Student: The target is a DUF503 domain-containing protein from Syntrophomonadaceae: MYVIYGHCELFLPYAANLKDKRMVIRSILDRLKKRINISALEIKYQDLWQRSMLGFAAVAASQTDLNLIREAVRSTLDLHLSEAEIIGLNFDIIPIISD

The starting antibody Fv, numbered sequentially along each chain, is: VH: QVQLVQSGAEVKKPGSSVKVSCKASGGSLSKYAQSWVRQAPGQGLEWMGWIILKFKTTNYAQKFQGRVIITADESSNTAYMELNSLKSEDTAVYYCAKEEVDDDDDDYDVYVGIFAIWGQGTMVTVSS VL: DIVLTQTPLSLPVSLGDQASISCRSSQSPSPAFKPFLLHWYLQKPGQSPKLLIYKTSELFSGVPDRFSGSGSGTDFTLKISRVEAEDLGVYFCSQEHLVRRLTFGAGTKLELK

In silico complex, binder last:
């Protein structure tokens, strides 16, 4: 059993105000949560129109789940690519010791 | 009411390419994913890929990666599917299909894989 | 990739019968993910496929209420309470993979005995 966590930095070239950015960010976060049992939120740049950093964490039952979570996060971000460019996407894994 | 009208039947030789068009009327393509699905004679449905016109984002089925190019022209409200290096097993009816947007308040909550609107199909025959 | 296994491949019926068509997904449930959703299409001879049921159990607009969908995990079912002649054809299930790729089942032909 594992914890997978990480962050994604986004550039939003077409956001004209903070409301525009927040609509895009909410859509990304809501779509992540539709498919993955995941904690996800904006962790940096909350007051910038064209920047965001998303943080996320999830529990994975297997190596297969880890790979699927990484792929699902990437594919959700790619769906929004023309509105939010991925500057960086990083994952880390912590194994959980079981009895 | 959105309707999808596809280009006419084609007969092709092995090794050539085909480009099928799919024109939407009664609505805009820019908010929806546009998928391509084929059906060989007497066989089931096979998803080929999609494009979202607004974002120009594409995704292709692994089987067709490197042979299929899906594009769109927003000014003509038309999507295109090009299949290269044709073989006899590519003989099929090719469908375009539009995905339904969820009626929730969030415009970004697009569901991929719900094909509410289909074109009439385009028969492509590859004969040697 | 997901494999969708439909059973039966052919279902002979009489008009007025109940009918039940199964679809099993190779995409296994996991605590890491929300329940996976499945969609159903009907293709009549010489026609394009038509959407019947989406998100496992939601009837598409204009679909009669004799159709129902259910399922969870890997096992999904389409039922017709009373088969009518217009219901004959090939039924396909479909499912989206987590990475935005789609799969169709091989189809179930609903036909007269």
């Amino acid at each position: 059993m594992y914890v997978i966590y990480g962050h994604c930095e986004l550039f939003l070239p077409y956001a004209a105000n903070l409301k525009d950015k927040r609509m895009v960010i909410r859509s990304i976060l809501d779509r992540l949560k539709k498919r993955i049992n995941i904690s996800a939120l904006e962790i940096k740049y909350q007051d910038l129109w064209q920047r965001s950093m998303l943080g996320f964490a999830a529990v994975a039952a297997s190596q297969t789940d880890l790979n699927l979570i990484r792929e699902a996060v990437r594919s959700t971000l790619d769906l929004h690519l023309s509105e939010a460019e991925i500057i960086g996407l990083n994952f880390d894994i912590i194994p959980i010791i079981s009895d | 009411q959105v309707q999808l009208v596809q280009s006419g039947a084609e007969v092709k030789k092995p090794g050539s390419s085909v480009k099928v068009s799919c024109k939407a009327s009664g609505g805009s393509l820019s908010k929806y994913a546009q998928s391509w699905v084929r059906q060989a004679p007497g066989q089931g449905l096979e998803w080929m890929g999609w494009i979202i016109l607004k974002f120009k984002t594409t995704n292709y089925a692994q089987k067709f990666q490197g042979r299929v190019i899906i594009t769109a022209d927003e000014s003509s409200n038309t999507a295109y599917m090009e299949l290269n290096s044709l073989k006899s097993e590519d003989t099929a009816v090719y469908y375009c299909a539009k995905e339904e947007v969820d009626d929730d308040d969030d415009d970004y909550d697009v569901y991929v894989g719900i094909f509410a609107i289909w074109g009439q199909g385009t028969m492509v025959t590859v004969s040697s | 990739d997901i494999v969708l296994t439909q059973t039966p491949l052919s279902l002979p019926v009489s008009l007025g019968d109940q009918a039940s068509i199964s679809c099993r997904s190779s995409q296994s449930p996991s605590p890491a993910f929300k329940p996976f959703l499945l969609h159903w299409y009907l293709q009549k001879p010489g026609q394009s496929p038509k959407l019947l049921i989406y998100k496992t159990s939601e009837l598409f607009s204009g679909v009669p209420d004799r159709f129902s969908g259910s399922g969870s995990g890997t096992d999904f079912t389409l039922k017709i309470s009373r088969v009518e002649a217009e219901d004959l054809g090939v039924y396909f299930c479909s499912q989206e993979h987590l990475v935005r790729r789609l799969t169709f089942g091989a189809g179930t032909k609903l036909e007269l005995k």

Tutor: Every structure and binding outcome here is a computational prediction rather than a measurement.

Student: The first round is light K34P. This CDR-L1 lysine rests against target K34, R35 and N37, pairs backbones with R35 and hydrogen-bonds to N37. Is the mutation expected to enhance or reduce affinity?

Tutor: Expected to reduce it greatly, and no reliable pose emerges. Proline lacks an amide hydrogen and restricts the backbone, so it probably disrupts the pairing.

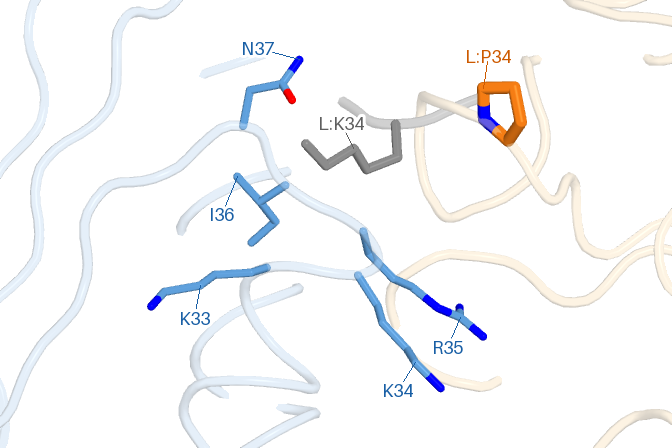
Light K34P is overlaid on the earlier pose near target K34, R35 and N37, with the old side chain gray, the new one orange and target residues blue. Each close-up shows one of several predicted models, with close polar atoms joined by dashes; the text follows the consensus of the predictions, so the two can differ.

Student: Heavy Y108I replaces a CDR-H3 tyrosine touching target S27. Gain, loss or wash?

Tutor: A predicted wash, so the reference stays. Isoleucine touches target R31 instead, suggesting the ring is dispensable.

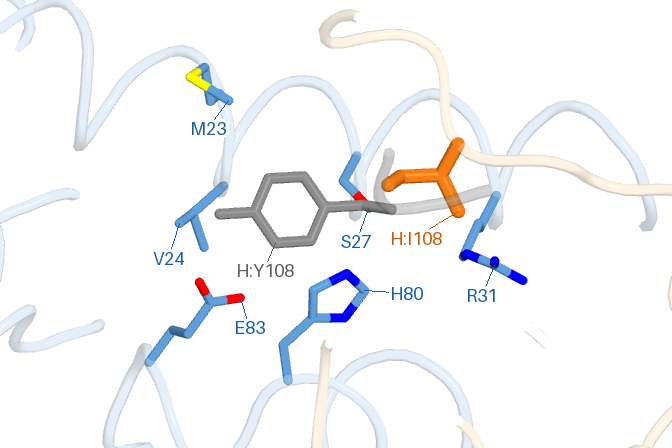
Heavy Y108I is shown near target S27 and R31.

Student: Light L98, in CDR-L3, lies against target R35 and L68. How would L98R fare?

Tutor: Likely far worse than the reference, with no dependable pose. A positive charge probably suits neither the neighbouring arginine nor the nonpolar leucine.

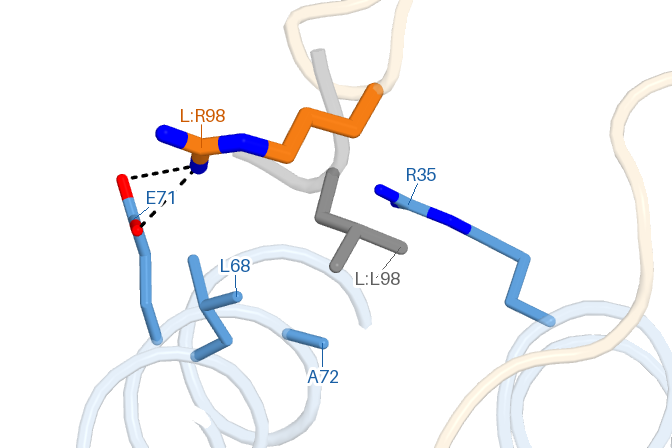
Light L98R is shown near target R35, L68 and E71.

Student: Does light L98F, at that same spot between target R35 and L68, strengthen binding?

Tutor: No, predicted binding weakens. The ring touches L68 but not R35, the pose shifts, and light A32 meets target I69. The site seems to prefer a smaller nonpolar side chain.

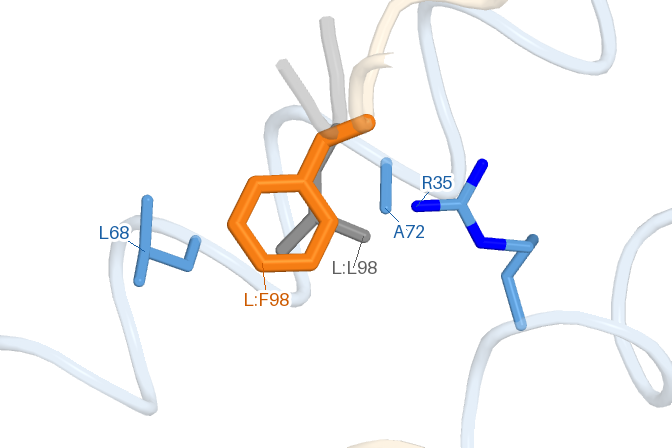
Light L98F is shown near target R35, L68 and A72.

Student: Light H97 hydrogen-bonds to target R35 through its backbone. What does H97D do to complex formation?

Tutor: It is predicted to favour it, and this becomes the reference. The backbone bond persists, heavy V110 gains contact with target K34 and R35, and heavy Y111 with R35. Light R100 no longer sits close to the like-charged R35. Aspartate forms no salt bridge, but its charge plausibly suits this positive patch.

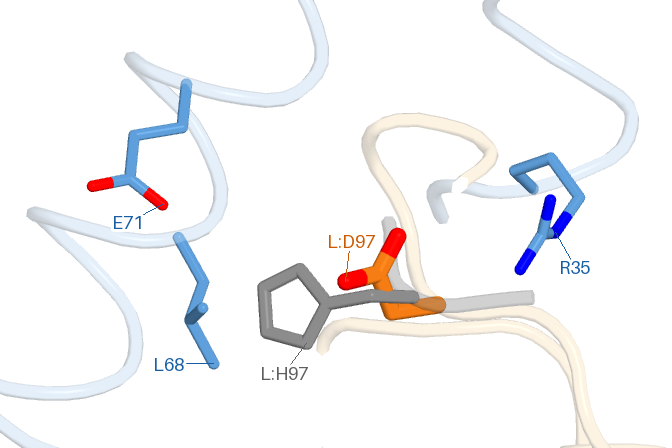
Light H97D is shown near target R35, L68 and E71.

Student: Light V99 now touches target E71 and S75. Should V99A raise or lower affinity?

Tutor: It is expected to lower it. Alanine keeps E71 but loses S75, probably because it is too short. Light R101 gains a salt bridge to target E71, but light R100 returns to R35's vicinity and heavy F55 loses target E83.

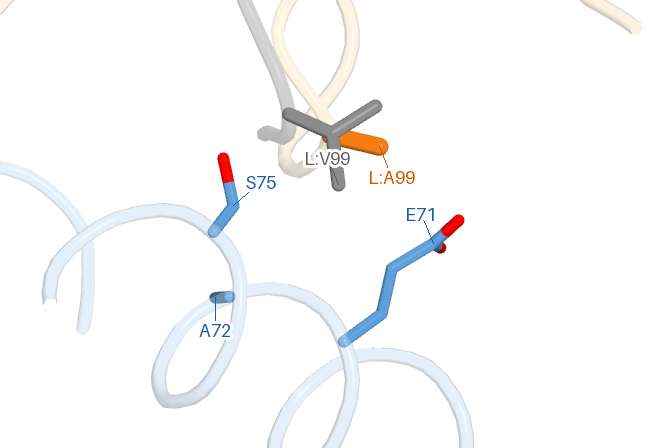
Light V99A is shown near target E71, A72 and S75.

Student: Heavy V110 sits against target K34 and R35. A quick check on V110Y: gain, loss or wash?

Tutor: A computed wash, so valine stays. Tyrosine covers target D30, R31 and K34, while light E96 loses a backbone bond to R35 and light R100 nears that arginine. The changes may cancel.

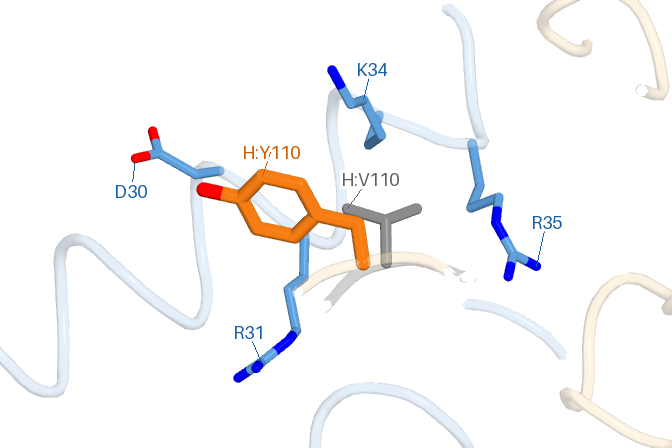
Heavy V110Y is shown near target D30, R31, K34 and R35.

Student: Light F33 nestles among target I36, D65, L68 and I69, its backbone bonded to N37. How would F33H compare with the reference?

Tutor: Likely far worse. Histidine only grazes R35, I36, N37 and L68, and light K34 loses contact with target K34. A smaller, polar ring presumably fills this largely hydrophobic pocket poorly.

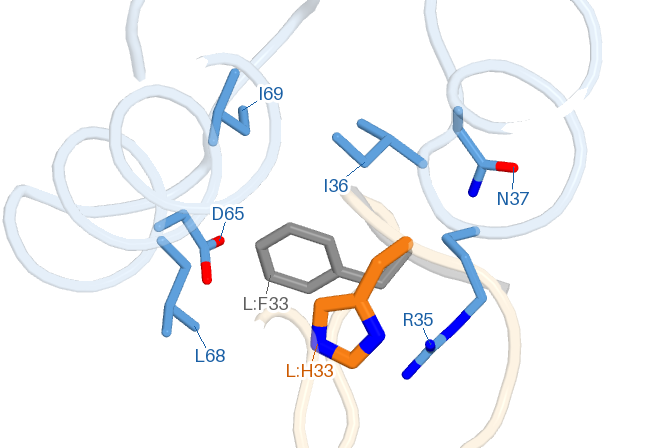
Light F33H is shown near target I36, N37, D65, L68 and I69.

Student: Light R100 touches target L79 in the reference. Does R100F tighten the hold?

Tutor: Yes, predicted binding strengthens, and this is the new reference, with D97 retained. Phenylalanine contacts target R35, S75, T76 and L79. Heavy I52 gains L79 and light K34 gains target I36, though heavy Y111 and light E96 and L98 each give up a contact with R35. The ring probably helps by covering more surface while removing a positive charge near R35.

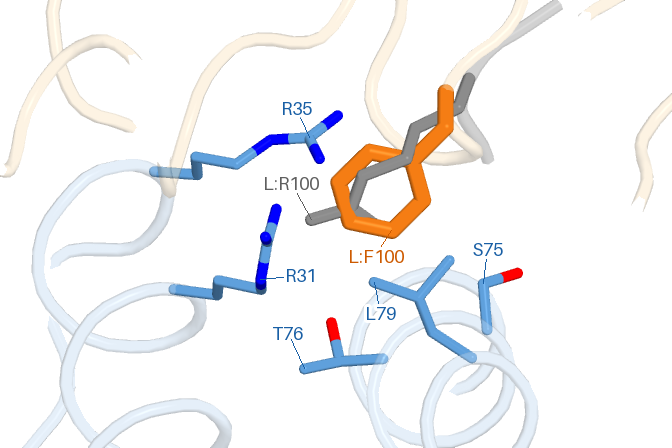
Light R100F is shown near target R35, S75, T76 and L79.

Student: Light K34 now touches target I36 as well as K34, R35 and N37, with its hydrogen bonds intact. What does K34P do to complex formation on this background?

Tutor: It is predicted to disfavour it strongly. Proline touches R35, I36 and N37, but both hydrogen bonds vanish and light F33 loses target D65. That supports the idea that backbone pairing matters, although the lysine side chain may also contribute.

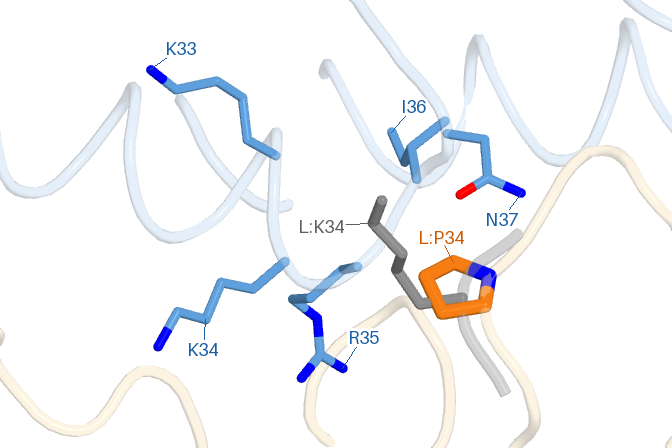
Light K34P is shown near target K34, R35, I36 and N37.

Student: Heavy Y111 only brushes target K34 at this point. Is Y111D expected to enhance or reduce affinity?

Tutor: Expected to reduce it, even though heavy D111 and D109 both gain salt bridges to that lysine. Light K55 ends up near the same positive charge, and heavy V110 and light F33 and K34 each lose a contact. The new ion pairs may not repay the disturbed packing.

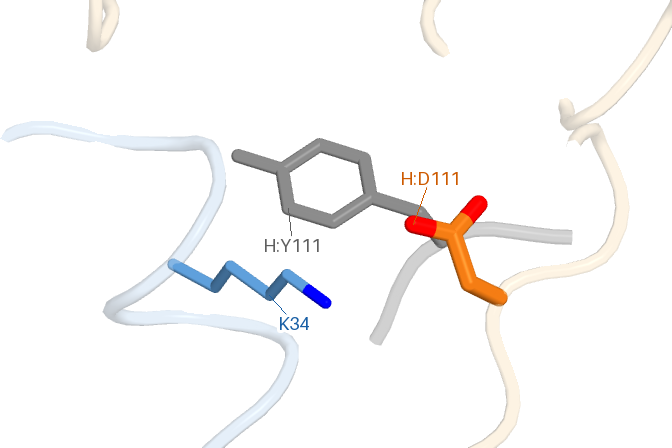
Heavy Y111D is shown beside target K34.

Student: Heavy T57, in CDR-H2, leans on target L79. Is T57G a gain, loss or wash?

Tutor: A wash in the predictions, so threonine stays. Glycine scarcely reaches target L79 and S82, while heavy F55 picks up target S27. With other side chains covering L79, this one may matter little.

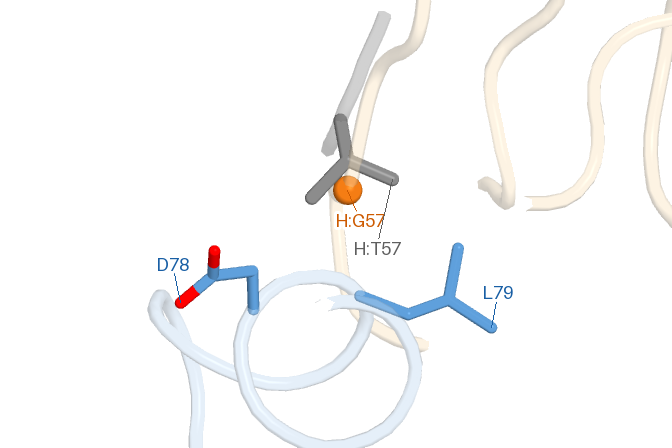
Heavy T57G is shown near target D78 and L79.

Student: Back to light V99, against target E71 and S75. How would the binder fare with V99H?

Tutor: Likely worse than the reference. Histidine hydrogen-bonds to both, but light F33 loses target D65 and light K34 loses its packing against N37. Taken with alanine, this suggests valine's size fits best.

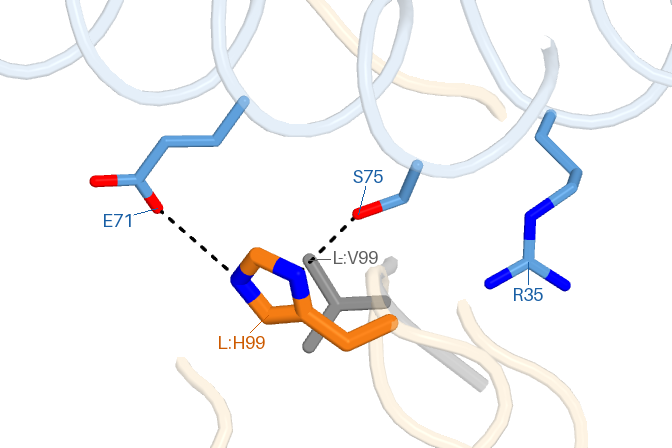
Light V99H is shown near target R35, E71 and S75.

Student: Light S30 hydrogen-bonds to target D65. Does S30A strengthen binding?

Tutor: No, modelled binding gets weaker. Alanine hardly contacts D65, and light A32 loses it too. The hydroxyl probably holds this part of CDR-L1 in place.

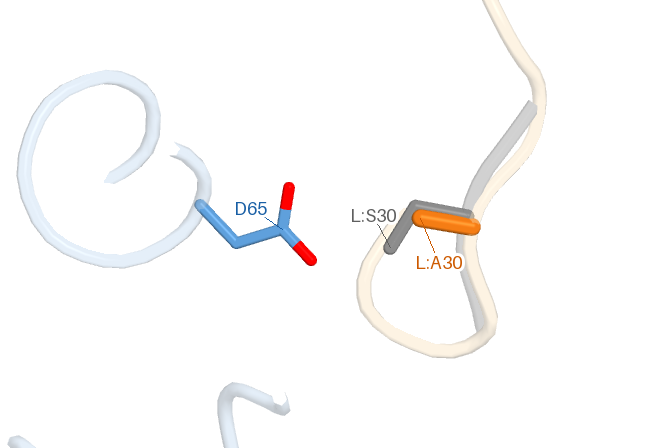
Light S30A is shown beside target D65.

Student: Light F33 still sits among target I36, D65, L68 and I69. What is the forecast for complex formation with F33Y?

Tutor: It is predicted to be strongly disfavoured. Tyrosine keeps L68 and the backbone bond to N37, and hydrogen-bonds to D65, but loses both isoleucines. Its hydroxyl likely keeps the ring from seating against them.

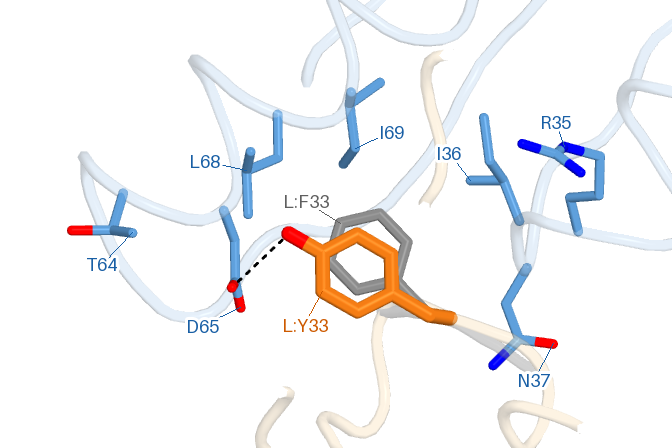
Light F33Y is shown near target I36, N37, D65, L68 and I69.

Student: And light F33W, replacing the same contacts with I36, D65, L68 and I69: enhancing or reducing?

Tutor: Expected to reduce affinity greatly. Tryptophan keeps target N37, D65 and L68 but also misses both isoleucines, and light E96 loses its salt bridge to target R35. The pocket apparently tolerates neither extra bulk nor polarity.

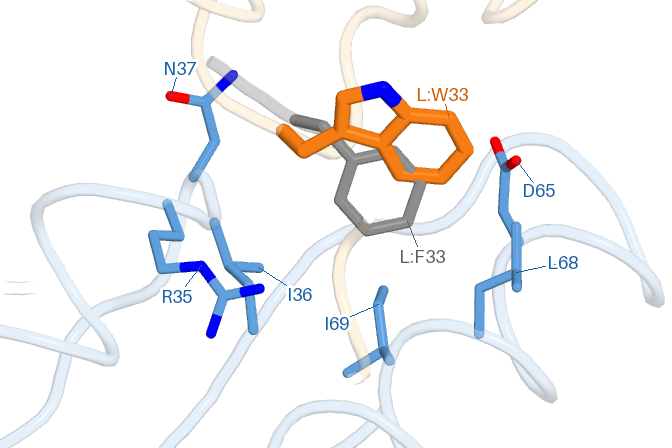
Light F33W is shown near target R35, I36, D65, L68 and I69.

Student: Which design comes out best overall?

Tutor: The one carrying light H97D and R100F, predicted to bind far better than the start, with a confidently modelled interface: VH: QVQLVQSGAEVKKPGSSVKVSCKASGGSLSKYAQSWVRQAPGQGLEWMGWIILKFKTTNYAQKFQGRVIITADESSNTAYMELNSLKSEDTAVYYCAKEEVDDDDDDYDVYVGIFAIWGQGTMVTVSS VL: DIVLTQTPLSLPVSLGDQASISCRSSQSPSPAFKPFLLHWYLQKPGQSPKLLIYKTSELFSGVPDRFSGSGSGTDFTLKISRVEAEDLGVYFCSQEDLVFRLTFGAGTKLELK

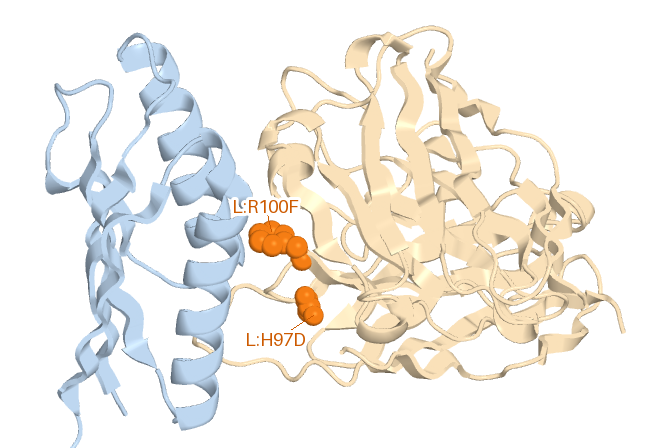
The final complex shows the target in pale blue, the binder in pale orange and the side chains at light 97 and 100 as orange spheres.

Student: So what does this target want from a binder?

Tutor: The predictions favour a CDR-L1 that pairs backbones with target R35 and N37, keeping lysine at light 34, phenylalanine at 33 for the I36, L68 and I69 pocket, and serine at 30 for D65. In CDR-L3, they favour acidic residues at light 96 and 97 near target R35, leucine at 98, valine at 99 against E71 and S75, and phenylalanine at 100 reaching L79. Heavy W50, I52 and F55 also cover that leucine, while heavy 57, 108 and 110 tolerate the mutations tried.

They disfavour proline at light 34, other rings at light 33, arginine or added bulk at light 98, and aspartate at heavy 111. Here, a new hydrogen bond or salt bridge that comes at the cost of packing tends to weaken predicted binding.